The target is the bacterial competence protein ComFB: MSELQSVHNYYERPVFNHIQENYLNVGLTENQLADMACIALNRIAPRYIRHDIDMSFYMSSEEYQEIQTRVEKAVKKAFKKVKKLDGLERT

The starting antibody Fv, with heavy (HC) and light (LC) chains each numbered sequentially: VH: QVQLQQSGTELMRPGASVKISCKAFGYTNTYFFFNWMKQRPGQGLDWIGYIDFEYGYTTNNRKFKGKATLTVDRSSSTAYMELSSLTSEDSAVYYCARSGFLQFYFRYWGQGTLVTVSA VL: DIVLTQSPTYLAVSLGQRATISCRASESLSELSAENIHWYQQKPGQPPKLLIYRLSNLQSGIPARFSGSGSRTDFTLTINPVETDDVATYYCQQSDIHSSTFGSGTKLEIK

Here is the predicted structure of the unmutated complex.
């Protein structure tokens, strides 16, 4: 059913975008960046939608700002966790 | 590296419509928005609106409601802005710019398209 | 909509000195909203170039002599020391989910 395939977690796009905009040059492999995305997404309560317009169209300025901060914090924590695991692998 | 290439200079008559383009190159994902800005000679920048590259969702500045229509063709990686019912007040350089998802600051800009409207 | 008023409109600074450009918002911004202040440099015949994003983050490839700060209604771009390459017009921007506003502009010259 193609309609069920449209269901996704709203936070995927902002998390992936944030990593690609700010974390490509921090010495991590593509696999580590993917692990970082998983960790970040698991730190954010998912918001399942079919159409991003349903959320973006009705989003308040306050909600927008909270989402920006939520994503930034989750990705930063995920980065620290991935870097810690990388350090353990080297030792 | 991300690059944006805009269509060339347009010399137009009052009352006509014009459609200018902005083609994106070198992007690795679809999580970005095309934004459009107007700059009249010797003046600052006016944000016209944005369009979501992946889903085509648009938001326009109220100042440009009914004036500017934003569209995107994903197969050609090209955004378009159509300006209708042109007047001399529409004479400006128009820029497209790329922003990331929910991050509306502009790292990548097109070279600008000059539109001149004269009698 | 927020109006951003920059001062001064024209700024003349000696080489090696500090330039301070102000951006004043028409209403007070919350701490989170203030994070959506950005700064651009524009030279004649060129598109704007991002300098500072999200209030105080230096864009990749921009010299560390550029910095941004501020809160509530008052935001500042600082250039220290000023170099000849810095002759340009500077704009602040405030962004939101459904709107974006640019400041009135400040033209920097070397005296």
């Amino acid at each position: 059913m193609s309609e069920l395939q449209s269901v996704h977690n709203y936070y995927e796009r902002p998390v992936f975008n944030h990593i690609q905009e700010n974390y490509l040059n921090v010495g991590l492999t593509e696999n580590q960046l993917a692990d970082m995305a998983c960790i970040a997404l698991n730190r954010i309560a998912p918001r399942y939608i079919r159409h991003d317009i349903d959320m973006s169209f009705y989003m308040s300025s306050e909600e927008y700002q909270e989402i920006q901060t939520r994503v930034e914090k989750a990705v930063k924590k995920a980065f620290k966790k991935v870097k810690k695991l990388d350090g353990l692998e080297r030792t | 590296q991300v690059q944006l290439q805009q269509s060339g200079t347009e010399l137009m008559r009052p009352g006509a419509s014009v459609k200018i383009s902005c083609k994106a190159f070198g992007y690795t994902n679809t999580y970005f928005f095309f934004n459009w800005m107007k700059q009249r000679p010797g003046q600052g920048l006016d944000w016209i609106g944005y369009i979501d590259f992946e889903y085509g969702y648009t938001t326009n500045n109220r100042k440009f409601k009914g004036k500017a229509t934003l569209t995107v063709d994903r197969s050609s990686s090209t955004a378009y802005m159509e300006l209708s019912s042109l007047t001399s007040e529409d004479s400006a350089v128009y820029y497209c710019a790329r922003s990331g998802f929910l991050q509306f600051y502009f790292r990548y800009w097109g070279q600008g398209t000059l539109v001149t409207v004269s009698a | 909509d927020i109006v951003l008023t920059q001062s001064p409109t024209y700024l003349a600074v000696s080489l090696g000195q500090r330039a301070t450009i102000s951006c004043r918002a028409s209403e007070s911004l919350s701490e989170l909203s203030a994070e959506n202040i950005h700064w651009y440099q524009q030279k004649p015949g060129q598109p704007p170039k991002l300098l500072i994003y999200r209030l105080s983050n230096l864009q990749s490839g921009i010299p560390a002599r550029f910095s941004g700060s501020g809160s509530r209604t008052d935001f500042t771009l600082t250039i220290n020391p000023v170099e000849t390459d810095d002759v340009a017009t500077y704009y602040c921007q405030q962004s939101d989910i459904h709107s974006s506003t640019f400041g009135s502009g400040t033209k920097l010259e070397i005296k």

All structures and binding effects here are computational predictions, not experimental measurements.

The first mutant has alanine in place of LC Ser33 and arginine in place of LC Asn57. The serine, in CDR-L1, grazes the target's Gln65, while the asparagine, in CDR-L2, has no lasting contact. Predicted binding is improved, and this becomes the incumbent. The alanine still only grazes Gln65, but the arginine forms a salt bridge with target Glu72. Extra positive charge beside that acid is the likelier cause, though neither mutation is tested alone.

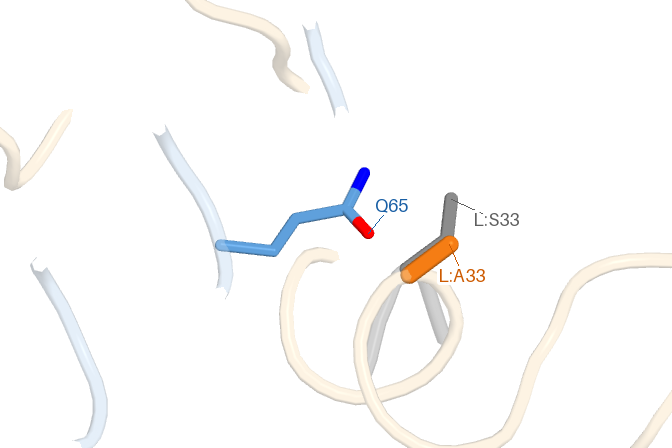
Alanine in place of LC Ser33 near target Gln65, with the old side chain gray, the new one orange and target residues blue. In every panel, a dashed line is a polar contact in that particular model; a bond that most other predictions lack is treated as absent in the text.

Glutamate then goes in place of LC Ala33, and valine in place of LC His98. The alanine lies near target Gln65; the CDR-L3 histidine packs against target Phe57 and hydrogen-bonds to the backbone of Ser56, Phe57 and Met59. Predicted affinity falls sharply. No reliable binding arrangement emerges, but valine's side chain cannot make those hydrogen bonds, which may be part of the reason.

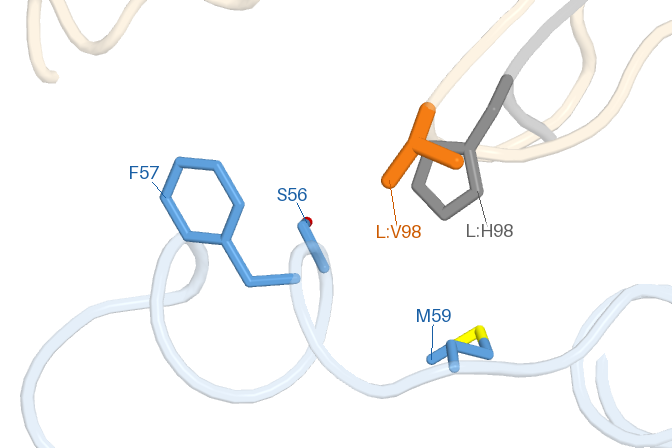
Valine in place of LC His98, with target Ser56, Phe57 and Met59.

Another mutant combines phenylalanine in place of HC Asp52, threonine in place of HC Tyr105 and histidine in place of LC Asn36. On the target, the CDR-H2 aspartate pairs with Arg13, the tyrosine brushes Asn22 and the asparagine hydrogen-bonds to Gln68. The modelled interaction gets much weaker, and the antibody's placement is uncertain. Leaving Arg13 without this charged partner is one plausible cost.

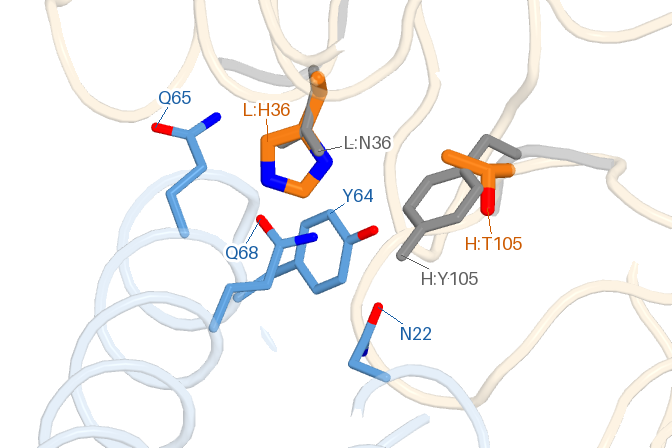
Histidine in place of LC Asn36 and threonine in place of HC Tyr105, overlaid on the incumbent's pose, with target Asn22, Tyr64, Gln65 and Gln68.

Next come arginine in place of HC Tyr55, histidine in place of HC Arg107 and valine in place of LC Ile97. The tyrosine rests on target Arg13 and Asp52, the arginine bonds with Glu21 and Asn22, and the isoleucine packs against Met59 and Tyr64. Predicted binding is greatly reduced, again without a trustworthy pose. The new arginine may repel target Arg13, while a shorter, mostly neutral histidine would be a poor partner for Glu21.

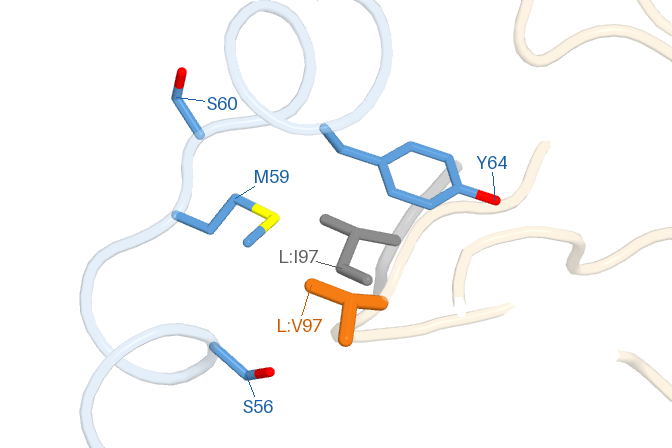
Valine in place of LC Ile97, with target Ser56, Met59, Ser60 and Tyr64.

Histidine in place of HC Tyr31 is paired with leucine in place of HC Tyr57. The former tyrosine, in CDR-H1, covers target Arg13, Phe16 and Asn17; the latter, in CDR-H2, meets Ile53. Predicted affinity drops steeply. Leucine keeps the Ile53 contact, but histidine engages only Arg13, through packing and a hydrogen bond. Reduced coverage of that helix may matter, as may shifts in the LC contacts.

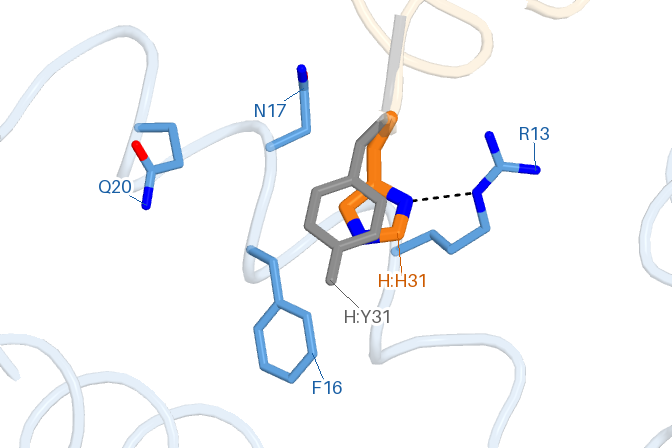
Histidine in place of HC Tyr31, with target Arg13, Phe16, Asn17 and Gln20.

The following mutant has phenylalanine in place of HC Gln103 and glycine in place of LC Ser95. The CDR-H3 glutamine only skims target Asn17 and Tyr64, and the CDR-L3 serine skims Tyr64. The modelled interaction gets stronger, so both mutations are kept. The ring packs against target His18, Gln68 and Glu72, apparently filling underused space between helices. Glycine adds no contact itself but may make room for its neighbor, LC Asp96, which now packs on target Tyr64.

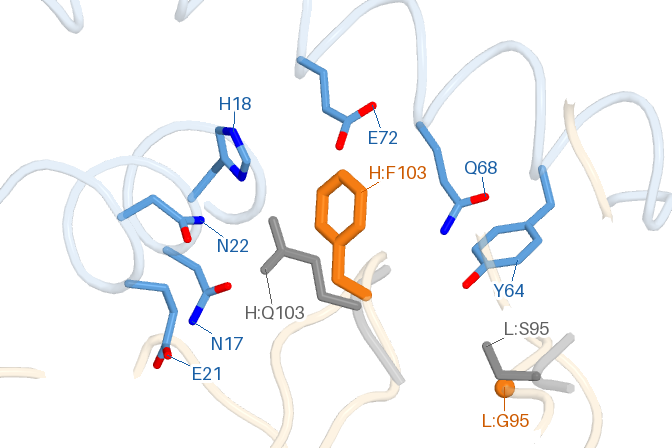
Phenylalanine in place of HC Gln103 and glycine in place of LC Ser95, with target Asn17, His18, Glu21, Asn22, Tyr64, Gln68 and Glu72.

Isoleucine in place of HC Thr58 arrives with proline in place of LC Leu32 and glutamine in place of LC Glu35. The threonine lightly meets target Ile53, the leucine packs against Gln65, and the glutamate has no consistent partner. Predicted affinity rises, and all three join the incumbent. Their contacts are essentially the same and do not explain the gain. Proline might stiffen CDR-L1, or glutamine might ease repulsion from the target's acidic residues.

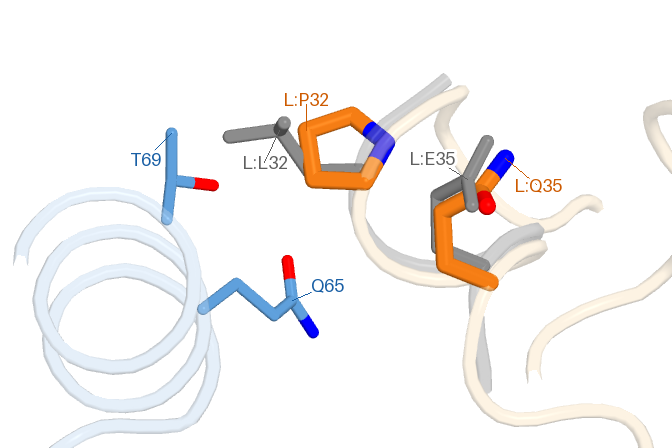
Proline in place of LC Leu32 and glutamine in place of LC Glu35, with target Gln65 and Thr69.

In CDR-H2, arginine is tried in place of HC Ile58 and leucine in place of HC Thr59, both at the fringe of target Ile53. Predicted binding is reduced. Arginine remains peripheral, and leucine gains packing against target Phe57. An added hydrophobic contact is therefore no guarantee of progress, and the contacts leave this loss unexplained.

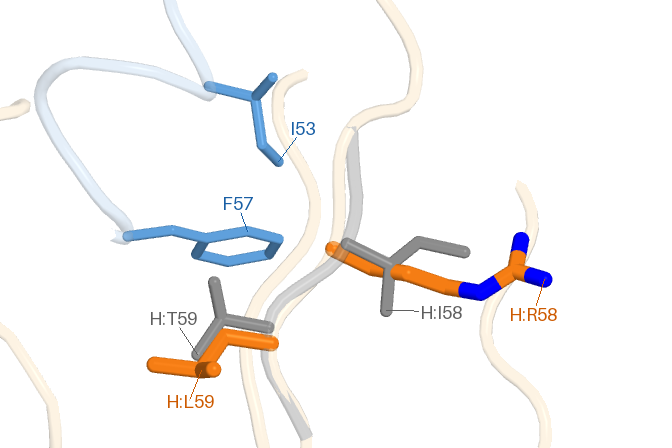
Arginine in place of HC Ile58 and leucine in place of HC Thr59, with target Ile53 and Phe57.

Serine in place of HC Tyr108 accompanies lysine in place of LC Arg54. The tyrosine brushes target Glu21, and the CDR-L2 arginine forms a salt bridge with Glu72. The modelled interaction weakens. Lysine preserves the bridge, but serine loses touch with the target, and CDR-H3 packing shifts. Either that shift or the loss of arginine's broad hydrogen-bonding head could be responsible.

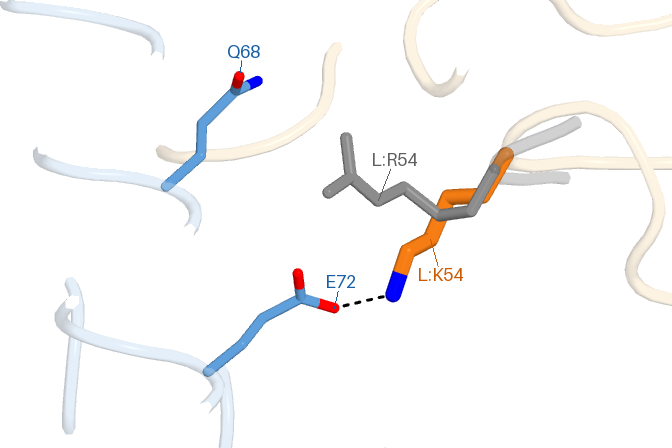
Lysine in place of LC Arg54, with target Gln68 and Glu72.

An aromatic set follows: phenylalanine in place of HC Tyr31, histidine in place of HC Tyr55 and phenylalanine in place of HC Leu102. Both tyrosines lie against target Arg13, with HC Tyr31 also covering Phe16 and Asn17. The CDR-H3 leucine nestles among target Pro14, Tyr64, Ile67 and Val71. Predicted affinity falls a long way. HC Phe31 keeps its predecessor's contacts, and histidine adds a hydrogen bond to Arg13. HC Phe102 gives up Val71 and spreads onto Tyr10, Met59 and Gln68, so a ring may fit this pocket badly, though it is not tested alone.

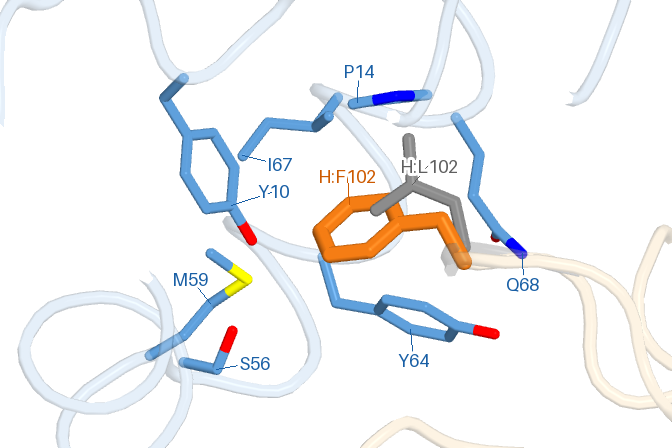
Phenylalanine in place of HC Leu102, with target Tyr10, Pro14, Ser56, Met59, Tyr64, Ile67 and Gln68.

Now glutamine stands in place of HC Phe101, which packs against target Arg13, Pro14 and Asn17, and tyrosine in place of LC Arg54, a partner of Glu72. Predicted binding is strongly reduced. Glutamine holds on only to Arg13, and tyrosine merely grazes Gln68 and Glu72. Both the lost ring packing and the lost salt bridge probably contribute.

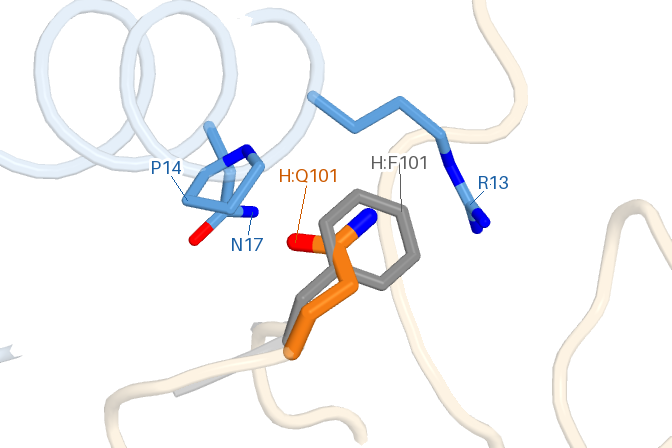
Glutamine in place of HC Phe101, with target Arg13, Pro14 and Asn17.

Asparagine in place of HC Phe32 is combined with histidine in place of LC Arg54. The CDR-H1 phenylalanine just reaches target Asn17, while the arginine pairs with Glu72. The result is a far weaker modelled interaction. Asparagine hydrogen-bonds to target Gln20 and Glu21, but CDR-H1 contacts rearrange and histidine makes no salt bridge. The new polar bonds seem unable to offset those changes.

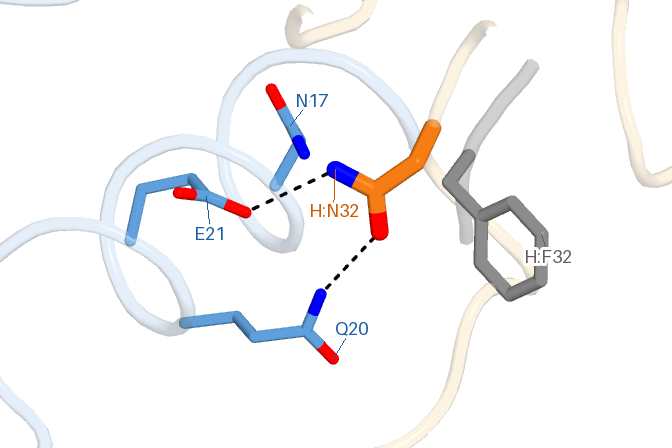
Asparagine in place of HC Phe32, with target Asn17, Gln20 and Glu21.

The next mutant carries glutamate in place of HC Asp52, the partner of target Arg13, and threonine in place of LC Pro32, which rests on Gln65. There is a large fall in predicted affinity. The salt bridge survives, but HC Tyr55 no longer packs on Arg13, and HC Tyr57 loses a hydrogen bond to target His51. Threonine only skims Gln65 and Thr69. The longer acid may disturb CDR-H2, although losing proline could also matter.

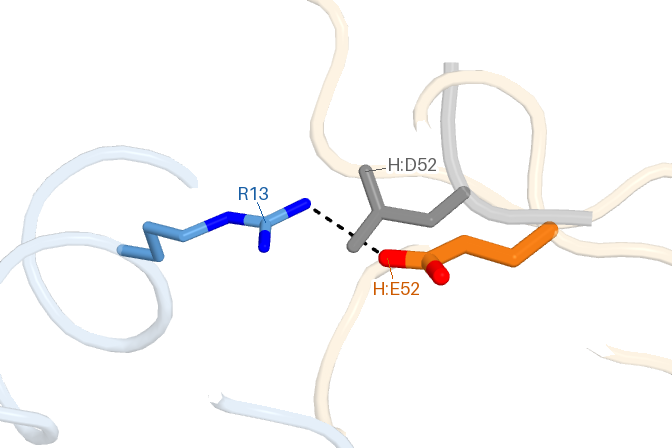
Glutamate in place of HC Asp52, with target Arg13.

Glutamate in place of HC Tyr55 comes with phenylalanine in place of HC Tyr108 and serine in place of LC Gly95. The old residues respectively pack on target Arg13, brush Glu21 and brush Tyr64. Predicted binding is reduced. Glutamate turns to target His51 and Asp52, gaining a hydrogen bond to the latter's backbone but bringing like charges together, a probable penalty. The other two make no lasting contact, and LC Asp96 stops packing on target Tyr64.

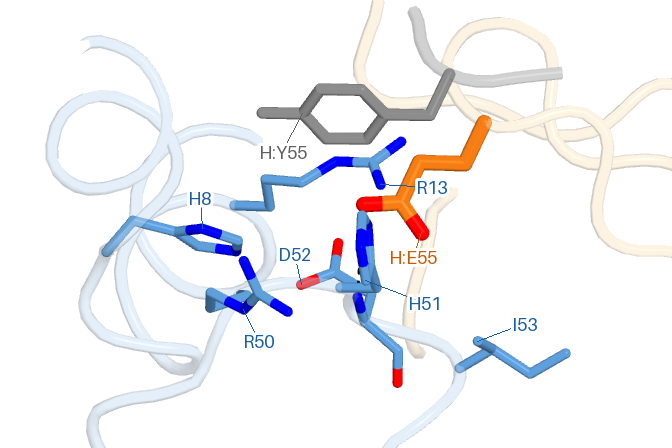
Glutamate in place of HC Tyr55, with target His8, Arg13, Arg50, His51, Asp52 and Ile53.

Arginine is then introduced in place of both HC Tyr105 and the framework residue LC Tyr53. Each tyrosine lightly touches target Asn22, and the HC one also reaches Glu21. The modelled interaction gets weaker. HC Arg105 forms a salt bridge with Glu21, but HC Arg98 loses its own, and LC Arg53 finds no partner. With HC Arg107 also serving that glutamate, more positive charge may simply create competition.

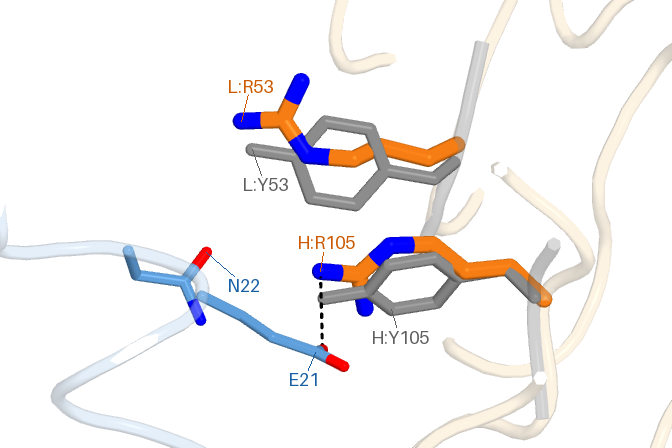
Arginine in place of HC Tyr105 and of LC Tyr53, with target Glu21 and Asn22.

Phenylalanine in place of HC Tyr55, which lies on target Arg13, is tested with tyrosine in place of LC Gly95, close to Tyr64. Predicted affinity falls. Phenylalanine retains the Arg13 packing, and the new tyrosine packs on Tyr64, but LC Asp96 and LC Ile97 lose packing on target Tyr64 and Ser56, respectively. Serine at LC position 95 came with the same losses, suggesting that glycine helps CDR-L3 settle against the target.

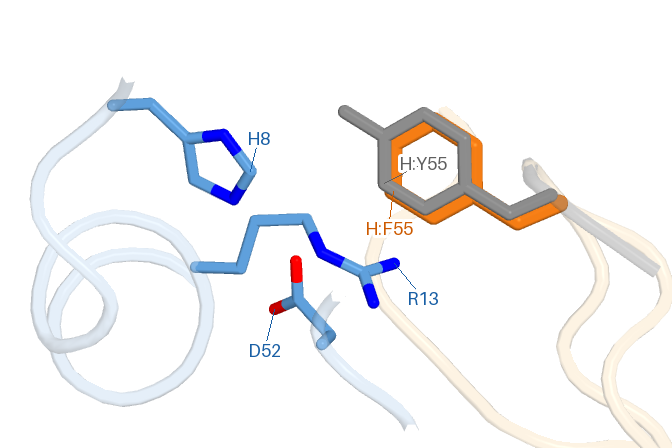
Phenylalanine in place of HC Tyr55, with target His8, Arg13 and Asp52.

Another pairing puts glycine in place of HC Tyr57 and lysine in place of LC Pro32. The tyrosine hydrogen-bonds to target His51 and packs against Ile53, while the proline meets Gln65. Predicted binding is reduced. Lysine packs along target Gln65, Glu66 and Thr69 and forms a salt bridge with Glu66, but glycine gives up nearly all the tyrosine's contact. That gap, or a looser CDR-L1, may outweigh the new bridge.

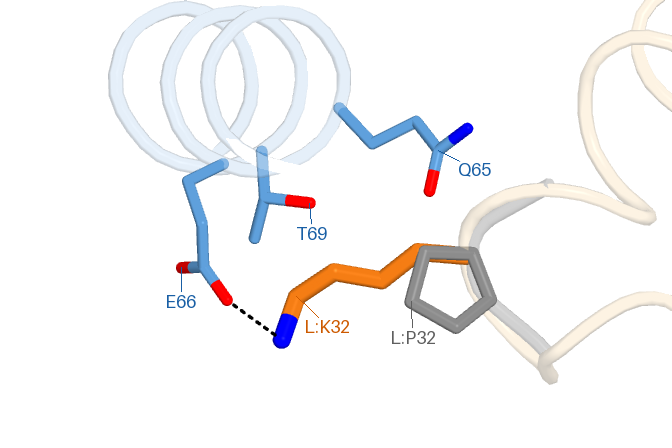
Lysine in place of LC Pro32, with target Gln65, Glu66 and Thr69.

Tyrosine in place of HC Phe104 is coupled with phenylalanine in place of LC Tyr53. The old rings make only glancing contact, with target Tyr64 and Asn22 respectively. The modelled interaction weakens. HC Tyr104 packs on Tyr64 while LC Asp96 ceases to, and LC Phe53 stays peripheral. HC Arg107 also loses its hydrogen bond to target Asn22, so moving these hydroxyl groups may unsettle neighboring contacts.

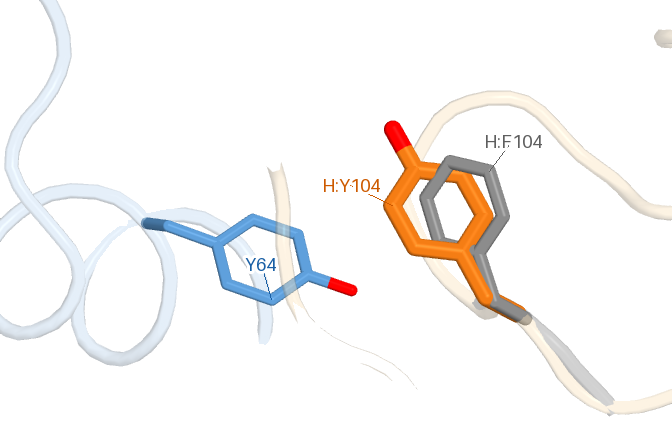
Tyrosine in place of HC Phe104, with target Tyr64.

The best design overall is the incumbent carrying HC Ile58 and Phe103 with LC Pro32, Ala33, Gln35, Arg57 and Gly95. Its interface is confidently modelled, and its predicted binding is greatly improved over the start.

Its sequence: VH: QVQLQQSGTELMRPGASVKISCKAFGYTNTYFFFNWMKQRPGQGLDWIGYIDFEYGYITNNRKFKGKATLTVDRSSSTAYMELSSLTSEDSAVYYCARSGFLFFYFRYWGQGTLVTVSA VL: DIVLTQSPTYLAVSLGQRATISCRASESLSEPAAQNIHWYQQKPGQPPKLLIYRLSRLQSGIPARFSGSGSRTDFTLTINPVETDDVATYYCQQGDIHSSTFGSGTKLEIK

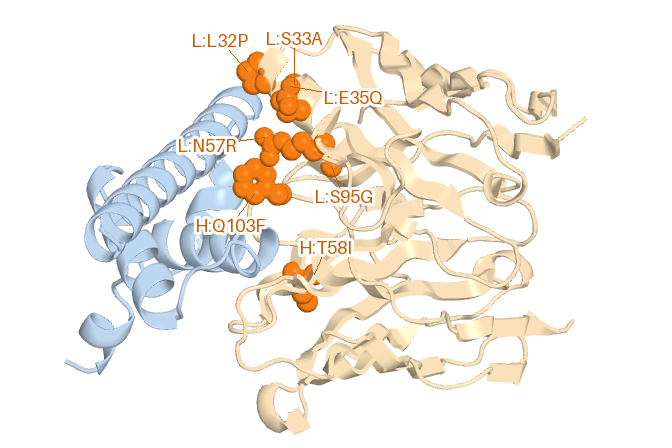
The final complex, with the target pale blue, the binder pale orange and side chains that differ from the start as orange spheres.

Because mutations were always tested in groups, the preferences at single positions are inferences. The predictions favor a hydrophobic CDR-H3 against ComFB's helices: phenylalanine at HC 101 on target Arg13, Pro14 and Asn17, leucine at HC 102 among Pro14, Tyr64, Ile67 and Val71, and phenylalanine at HC 103 against His18, Gln68 and Glu72. Tyrosines at HC 31 and 55 cover target Arg13, while one at HC 57 engages His51 and Ile53.

Around this core, they favor matched charges: the short HC Asp52 for target Arg13, HC Arg98 and Arg107 for Glu21, and LC Arg54 and Arg57 for Glu72. LC Asn36 and His98 supply hydrogen bonds to target Gln68 and the Met59 backbone, and LC Ile97 packs against Met59 and Tyr64. Proline at LC 32 and glycine at LC 95 may help by shaping their loops.

The predictions argue against shrinking the contacting aromatics, enlarging HC Leu102, putting an acid beside target Asp52, crowding Glu21 with more arginine or replacing LC Arg54. They also caution against judging a mutation by its new contact alone, since several mutants gain one while predicted affinity falls.